Side-chain swaps in a nanobody against Sb8

A phenylalanine in the N-terminal loop of the target, Sb8, offered an aromatic surface to the binder, a nanobody of 125 residues. The site also included a helical face of leucines and charged residues, and a second, largely polar loop.

Target sequence: MPFPTLELLRQQCRIDSDNHTEDDLLDNYARAAIKRVENYLNRRLYEQAVPEGDPDGLLATDDVTLAIMLAVGYWYENREAQTLPTGFKALLEPYRFIPL

Starting nanobody: QLQLQESGPGLVKPSETLSLTCTVSGGSVSNAFYYWGWIRQPPGKGLEWIGHIDFKGVANYNPSLENRVTISVDTSKNQFSLKLSSVTAADTAVYYCARAEKTDRLPTVGDFGYRGQGTLVTVSS

Computed backbone of the complex, before any changes:
């Protein structure tokens, strides 16, 4: 699965599909959410293939895509909040990399 | 306002490497929602997709060119670049840097509608 598209994040935030005025904000939130997922999982995320040089990497799955969307939507509705939405960690827990 | 500006030599000798840089202003090559691409239009022909790169540095190339093409991004300069090796007269074209919005499928040349003004590169002795 790819990372959420701009159109999908507009839907998540209830922004009209032809309203581009908040695209920079959504970009900031999307990049932050992707980084929070990577930090929580201790793994880098990839959209199409995990390169051989990073065997600990993770292809984004539907659960990862949903976690990113939940974080972006939560921050969009709670612009002064600096926390994560309920369920974010629960969606990601099966994918956590625990080093040997 | 987002602007894309191509730069590089307008004349390249056969067998050498064509090298172009696109400078992005009013936006960021690090934006998660876009591909940054190169397209070209040979004289009297339609647009041809060369390739593109995303914010994580993952590139995709036109299979007909992939053995000769490299696209890279320099986030510190907000630039992305094209190198096309072993050029011939067939590589003479107007070259555009361009942006495409990501969707749930890989873009086609038509998706690269936001473009720079273009730069003519002539391959000639």

All structures and effects on binding were computed with a model, and none was measured. Numbering runs sequentially along each chain and follows no antibody scheme. Every swap was made in the nanobody, on the best design so far, called the incumbent.

Variant 1. Lys56→Arg changed a CDR2 lysine that lay against target Phe3, formed a salt bridge with Glu38 and hydrogen-bonded to the Leu45 backbone, close to the like charge of Arg44. From what the model said, the swap likely enhanced binding, and it was carried forward. Arginine kept those contacts and added packing and a backbone hydrogen bond with target Arg44, while binder Val58 met target Tyr46. Its broad, flat guanidinium group probably supplied more packing surface than lysine's amine.

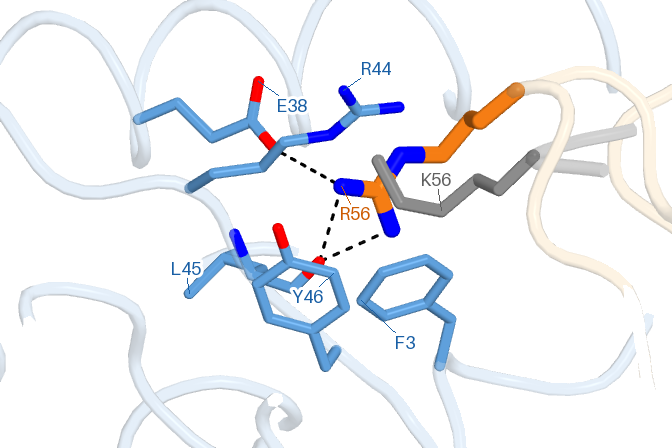
Lys56→Arg, with the old side chain gray, the new one orange, and target Phe3, Glu38, Arg44, Leu45 and Tyr46 blue. Dashes in these pictures mark polar contacts in a single prediction; only those that persist from model to model count as bonds in the text.

Variant 2. Ser30→Trp, Phe55→Asp and Lys102→His came together. Ser30 had grazed target Asp27 and Arg31, Phe55 had rested on target Arg31, and Lys102 had formed a salt bridge with target Glu47. When these swaps entered the incumbent, predicted binding was greatly weakened. The model found no reliable pose. Losing the ring or the salt bridge could have been responsible, as could the added bulk.

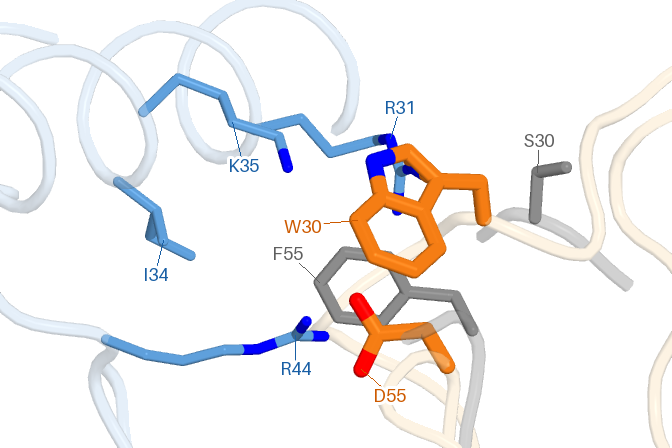
Ser30→Trp and Phe55→Asp, with target Arg31, Ile34, Lys35 and Arg44.

Variant 3. Phe55→Ser alone replaced the ring lying on target Arg31. After this swap, the nanobody was predicted to bind more loosely. Serine made no lasting contact, which suggested that the position needed a side chain large enough to lie along the arginine.

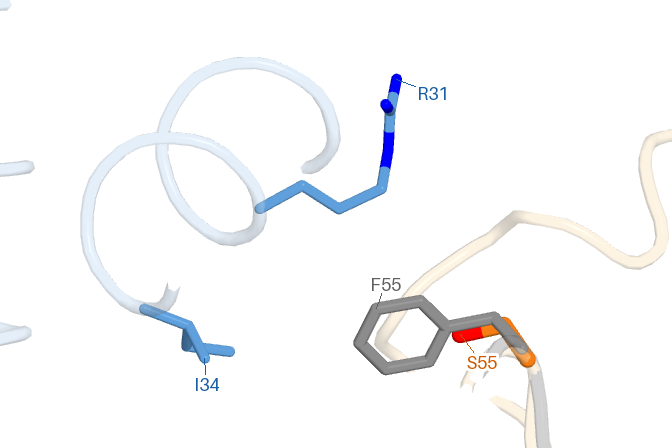
Phe55→Ser, with target Arg31 and Ile34.

Variant 4. Phe33→Gln, Asp54→Arg and Asp104→Phe spanned all three CDRs. Phe33 had nestled among target Thr5, Leu6, Leu9, Leu26, Asp27 and Ala30. Asp54 had sat near target Glu47, and Asp104 had brushed target Pro2 and Thr5. Relative to the incumbent, the swaps made the modelled interaction far weaker, with no dependable pose. Putting a polar amide into a largely hydrophobic pocket was a plausible cause, though it was not tested alone.

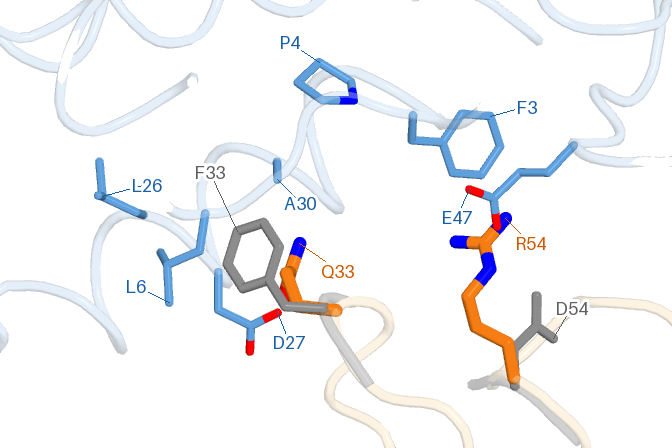
Phe33→Gln and Asp54→Arg overlaid on the incumbent's pose, with target residues including Leu6, Leu26, Ala30 and Glu47.

Variant 5. Asn31→Lys, Glu101→Phe and Lys102→His replaced residues that had, respectively, leaned on target Asp27, grazed Leu6 and paired with Glu47. According to the model, the set likely diminished binding severely, and the nanobody could not be placed with confidence. Lys102→His also appeared in variant 2, which cast suspicion on the lost salt bridge without isolating it.

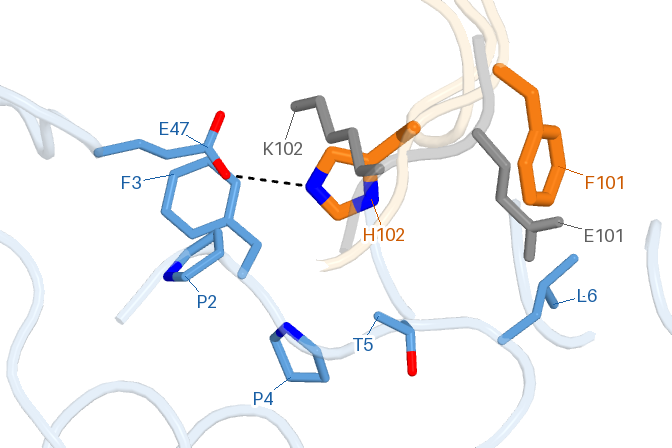
Lys102→His and Glu101→Phe, with target Pro2 through Leu6 and Glu47.

Variant 6. Val58→Ile enlarged a side chain touching target Tyr46. When it was introduced, computed binding was left essentially unchanged, and valine stayed. Isoleucine met the same ring, so its extra carbon apparently added nothing useful.

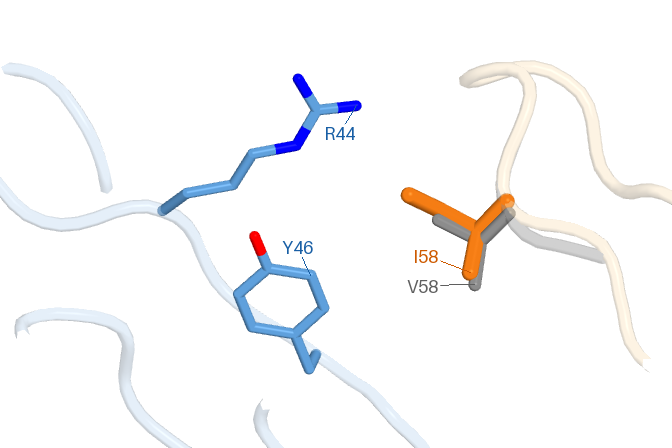
Val58→Ile, with target Arg44 and Tyr46.

Variant 7. Arg56→Ser, Asn60→Asp and Arg105→Asp were combined. Arg56 had engaged target Phe3, Glu38, Arg44 and Leu45, Asn60 had hydrogen-bonded to target Gln48, and Arg105 had lacked a steady partner. After these swaps, the nanobody was expected to bind much more loosely. No trustworthy pose emerged. Each swap made the binder more negative, perhaps a poor match for the site's acidic residues, and serine also gave up bulk.

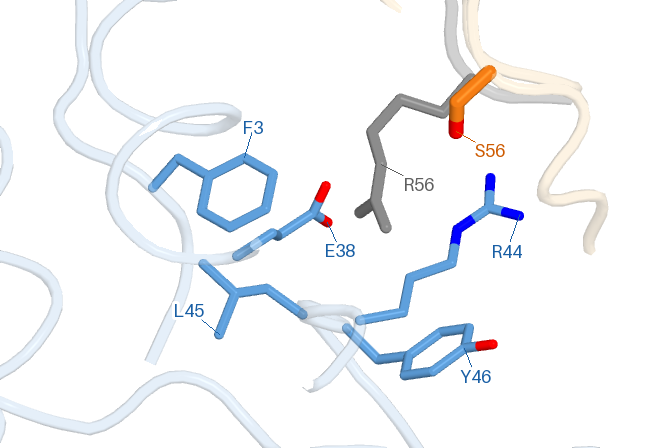
Arg56→Ser overlaid on the incumbent's pose, with target Phe3, Glu38, Arg44, Leu45 and Tyr46.

Variant 8. Arg56→Ser alone replaced the arginine that linked target Phe3, Glu38, Arg44 and Leu45. Relative to the incumbent, it made the predicted interaction far weaker, again without a settled pose. This swap was therefore enough to produce a loss like that of variant 7. Serine was probably too short to reach across this part of the site.

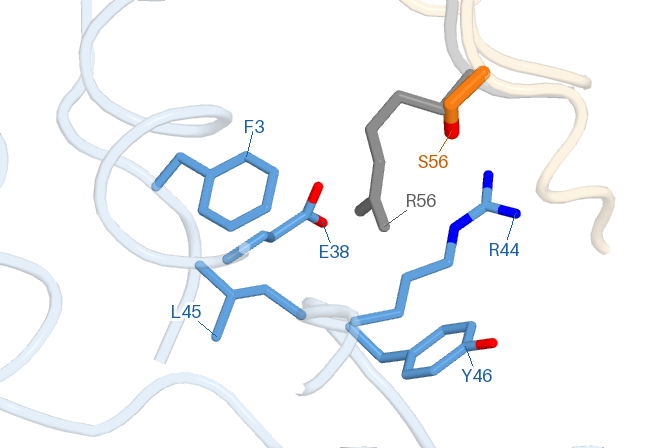
The single swap Arg56→Ser on the incumbent's pose, with target Phe3, Glu38, Arg44, Leu45 and Tyr46.

Variant 9. Asn60→Tyr altered a hydrogen-bond partner of target Gln48. From what the model said, it likely had no real effect on binding, and the incumbent stood. Tyrosine lay against Gln48 instead, and binder Tyr35 lost its own hydrogen bond to that residue. The new packing may have roughly offset the lost bonds.

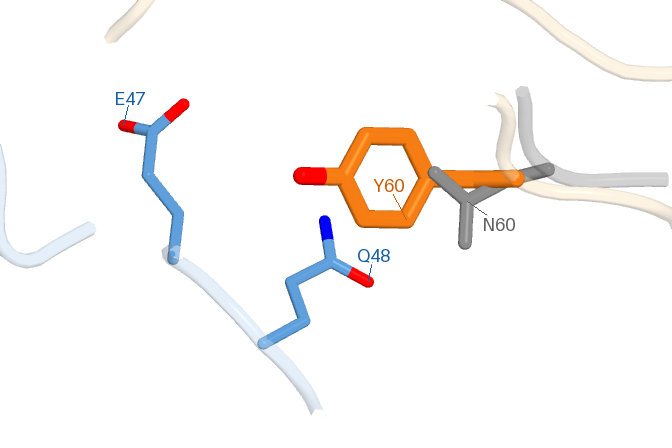
Asn60→Tyr, with target Glu47 and Gln48.

Variant 10. Arg56→Phe replaced the residue that packed against target Phe3 and Arg44, paired with Glu38 and bonded to the Leu45 backbone. With this swap in place, predicted binding was about the same, so arginine remained. The ring touched target Phe3, Ile34, Leu45, Tyr46 and Glu47, and several CDR1 contacts shifted. Hydrophobic packing could apparently stand in for the salt bridge, suggesting that a large, flat side chain mattered more here than charge.

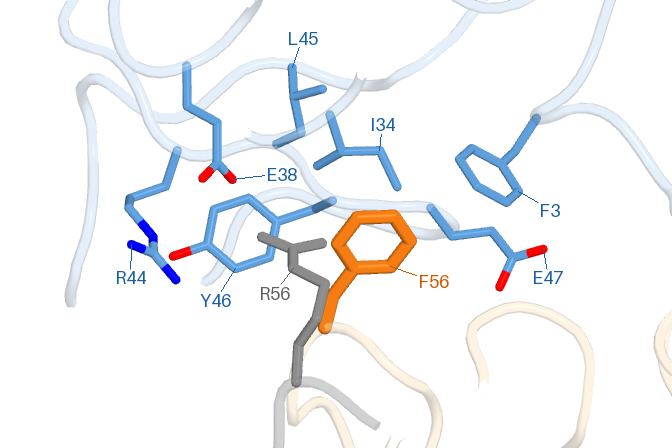
Arg56→Phe, with target Phe3, Ile34, Glu38 and Arg44 through Glu47.

Variant 11. Asn31→Ser shortened a CDR1 residue resting on target Asp27. After the swap, the nanobody was predicted to bind as before, and asparagine was kept. Serine hydrogen-bonded to Asp27, but binder Ala32 lost contact with target Arg31, possibly an even trade.

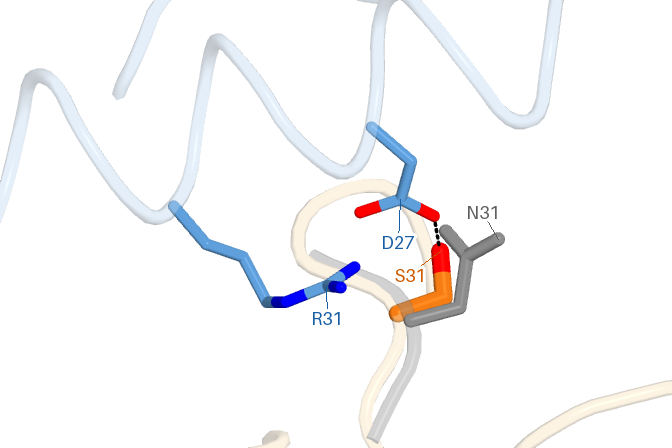
Asn31→Ser, with target Asp27 and Arg31.

Variant 12. Asp54→Ile, Phe55→Lys and Glu101→Ala changed residues that had, respectively, sat near target Glu47, covered Arg31 and brushed Leu6. Relative to the incumbent, they made the computed interaction much weaker, leaving the pose uncertain. Any relief of repulsion at target Glu47 was seemingly outweighed, perhaps by placing a lysine beside target Arg31.

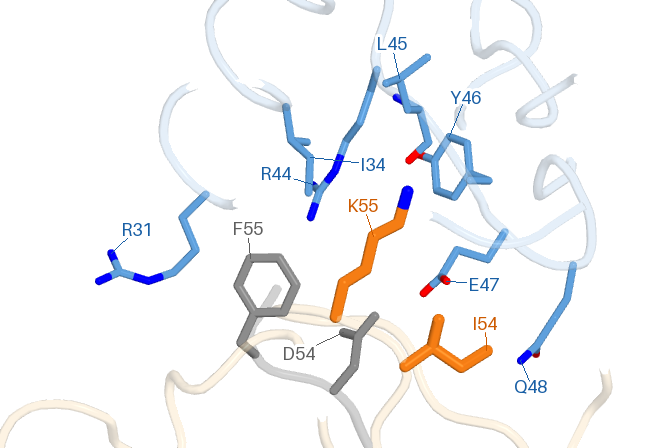
Phe55→Lys and Asp54→Ile overlaid on the incumbent's pose, with target Arg31, Ile34 and Arg44 through Gln48.

Variant 13. Ala32→Ile, Arg56→Ser and Glu101→Gln came as a set. Ala32 had touched target Arg31 and made a backbone hydrogen bond with Asp27. Arg56 had held target Phe3, Glu38, Arg44 and Leu45, and Glu101 had grazed target Leu6. By the model's account, the swaps likely diminished binding. Ile32 added contact with target Ala30, but Ser56 scarcely reached target Arg44, and binder Phe33, Phe55 and Val58 lost their packing against target Ala30, Arg31 and Tyr46, respectively. The loss was milder than with Arg56→Ser alone, so one or both companion swaps may have compensated in part.

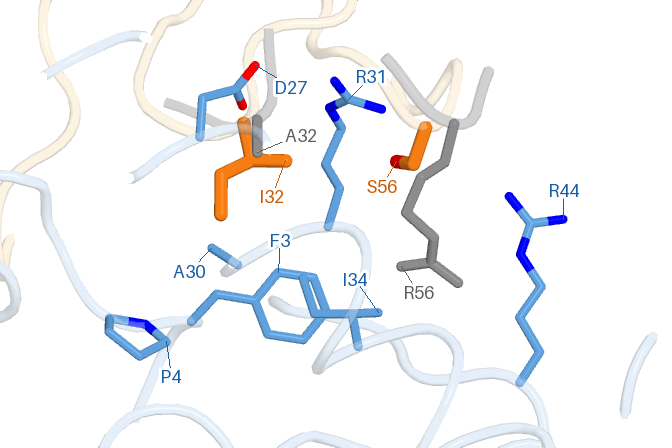
Ala32→Ile and Arg56→Ser, with target residues including Phe3, Asp27, Ala30, Arg31 and Arg44.

Variant 14. Phe55→Tyr added a hydroxyl to the ring on target Arg31. When it was introduced, predicted binding improved, and this variant became the incumbent. Tyrosine rested on the same arginine, so the contacts did not explain the gain.

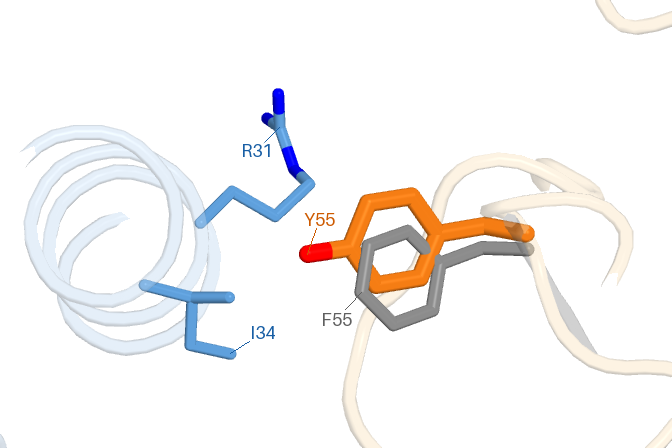
Phe55→Tyr, with target Arg31 and Ile34.

Variant 15. Tyr35→Trp, Asn60→Tyr and Leu106→Ile all involved target Gln48, which had hydrogen-bonded to the first two residues and touched the third. After these swaps, the nanobody was predicted to bind tighter, and all three were carried forward. Trp35 packed against target Glu47 and Gln48, and Ile106 stayed on Gln48. Tyr60 lay along target Gln48 and Ala49 and hydrogen-bonded to their backbone. Binder His52 also gained a hydrogen bond to target Gln48, and binder Asp104 met target Pro2. Since Asn60→Tyr alone had been neutral, the gain presumably came from the other swaps or from the combination.

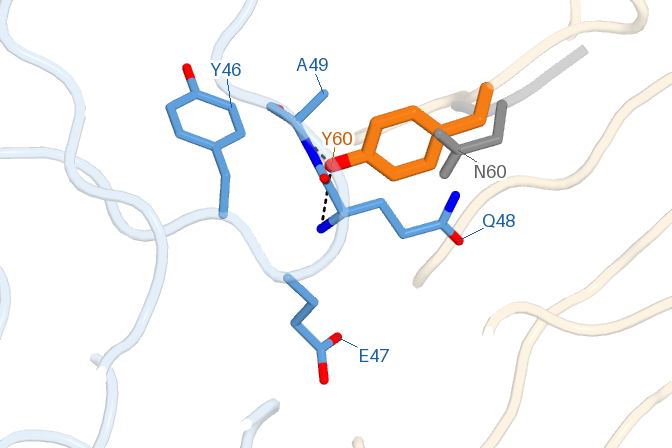
Asn60→Tyr, with target Tyr46, Glu47, Gln48 and Ala49.

Variant 16. Trp35→Lys, Arg56→Gln and Ile106→Asn replaced the ring on target Glu47 and Gln48, the arginine spanning target Phe3, Glu38, Arg44 and Leu45, and the isoleucine on target Gln48. Relative to the incumbent, they made the modelled interaction far weaker, with no reliable pose. Lost packing surface was a likely reason, though no single swap could be blamed.

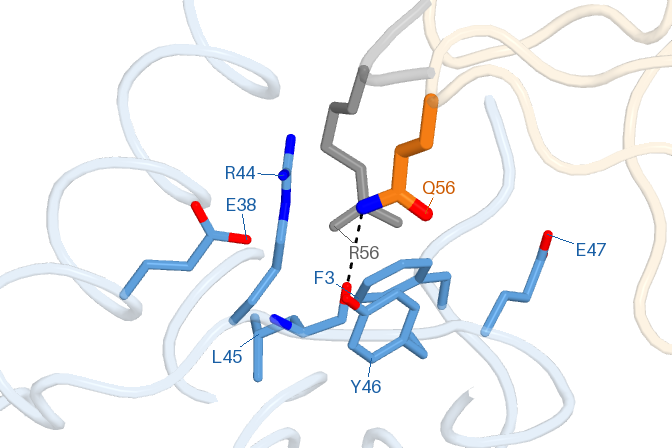
Arg56→Gln, with target Phe3, Glu38 and Arg44 through Glu47.

The best design overall was variant 15, carrying Tyr35→Trp, Phe55→Tyr, Lys56→Arg, Asn60→Tyr and Leu106→Ile. It was modelled with confidence and predicted to bind far better than the starting nanobody.

Final sequence: QLQLQESGPGLVKPSETLSLTCTVSGGSVSNAFYWWGWIRQPPGKGLEWIGHIDYRGVAYYNPSLENRVTISVDTSKNQFSLKLSSVTAADTAVYYCARAEKTDRIPTVGDFGYRGQGTLVTVSS

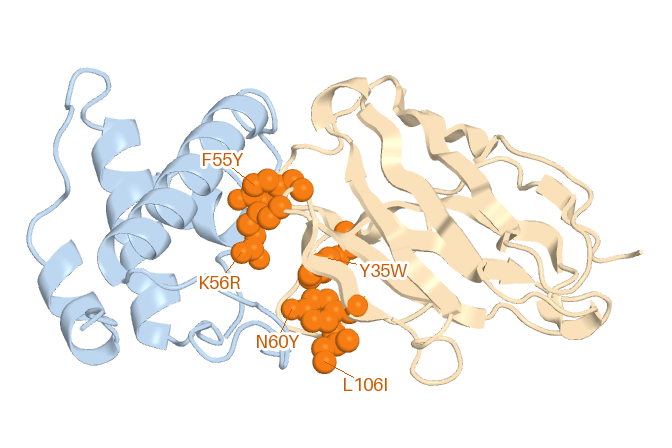
The whole final complex, with the target pale blue, the binder pale orange and the side chains that differ from the start as orange spheres.

Against Sb8, the predictions favored a large, flat side chain at binder position 56: either arginine reaching target Phe3, Glu38 and the Leu45 backbone, or phenylalanine packing in the same area. At position 55 they favored an aromatic ring on target Arg31, preferably tyrosine. Around target Glu47 to Ala49, they favored binder Trp35, Tyr60 and Ile106 as a group. Binder Phe33 among the target's leucines and binder Lys102 opposite target Glu47 also appeared to carry the interface, although neither was swapped alone, while binder positions 31 and 58 tolerated conservative swaps. The predictions argued against serine at 55 or 56 and, on the weaker evidence of combined swaps, against a charge at 55 or polar replacements for the packing residues at 33, 35 and 106.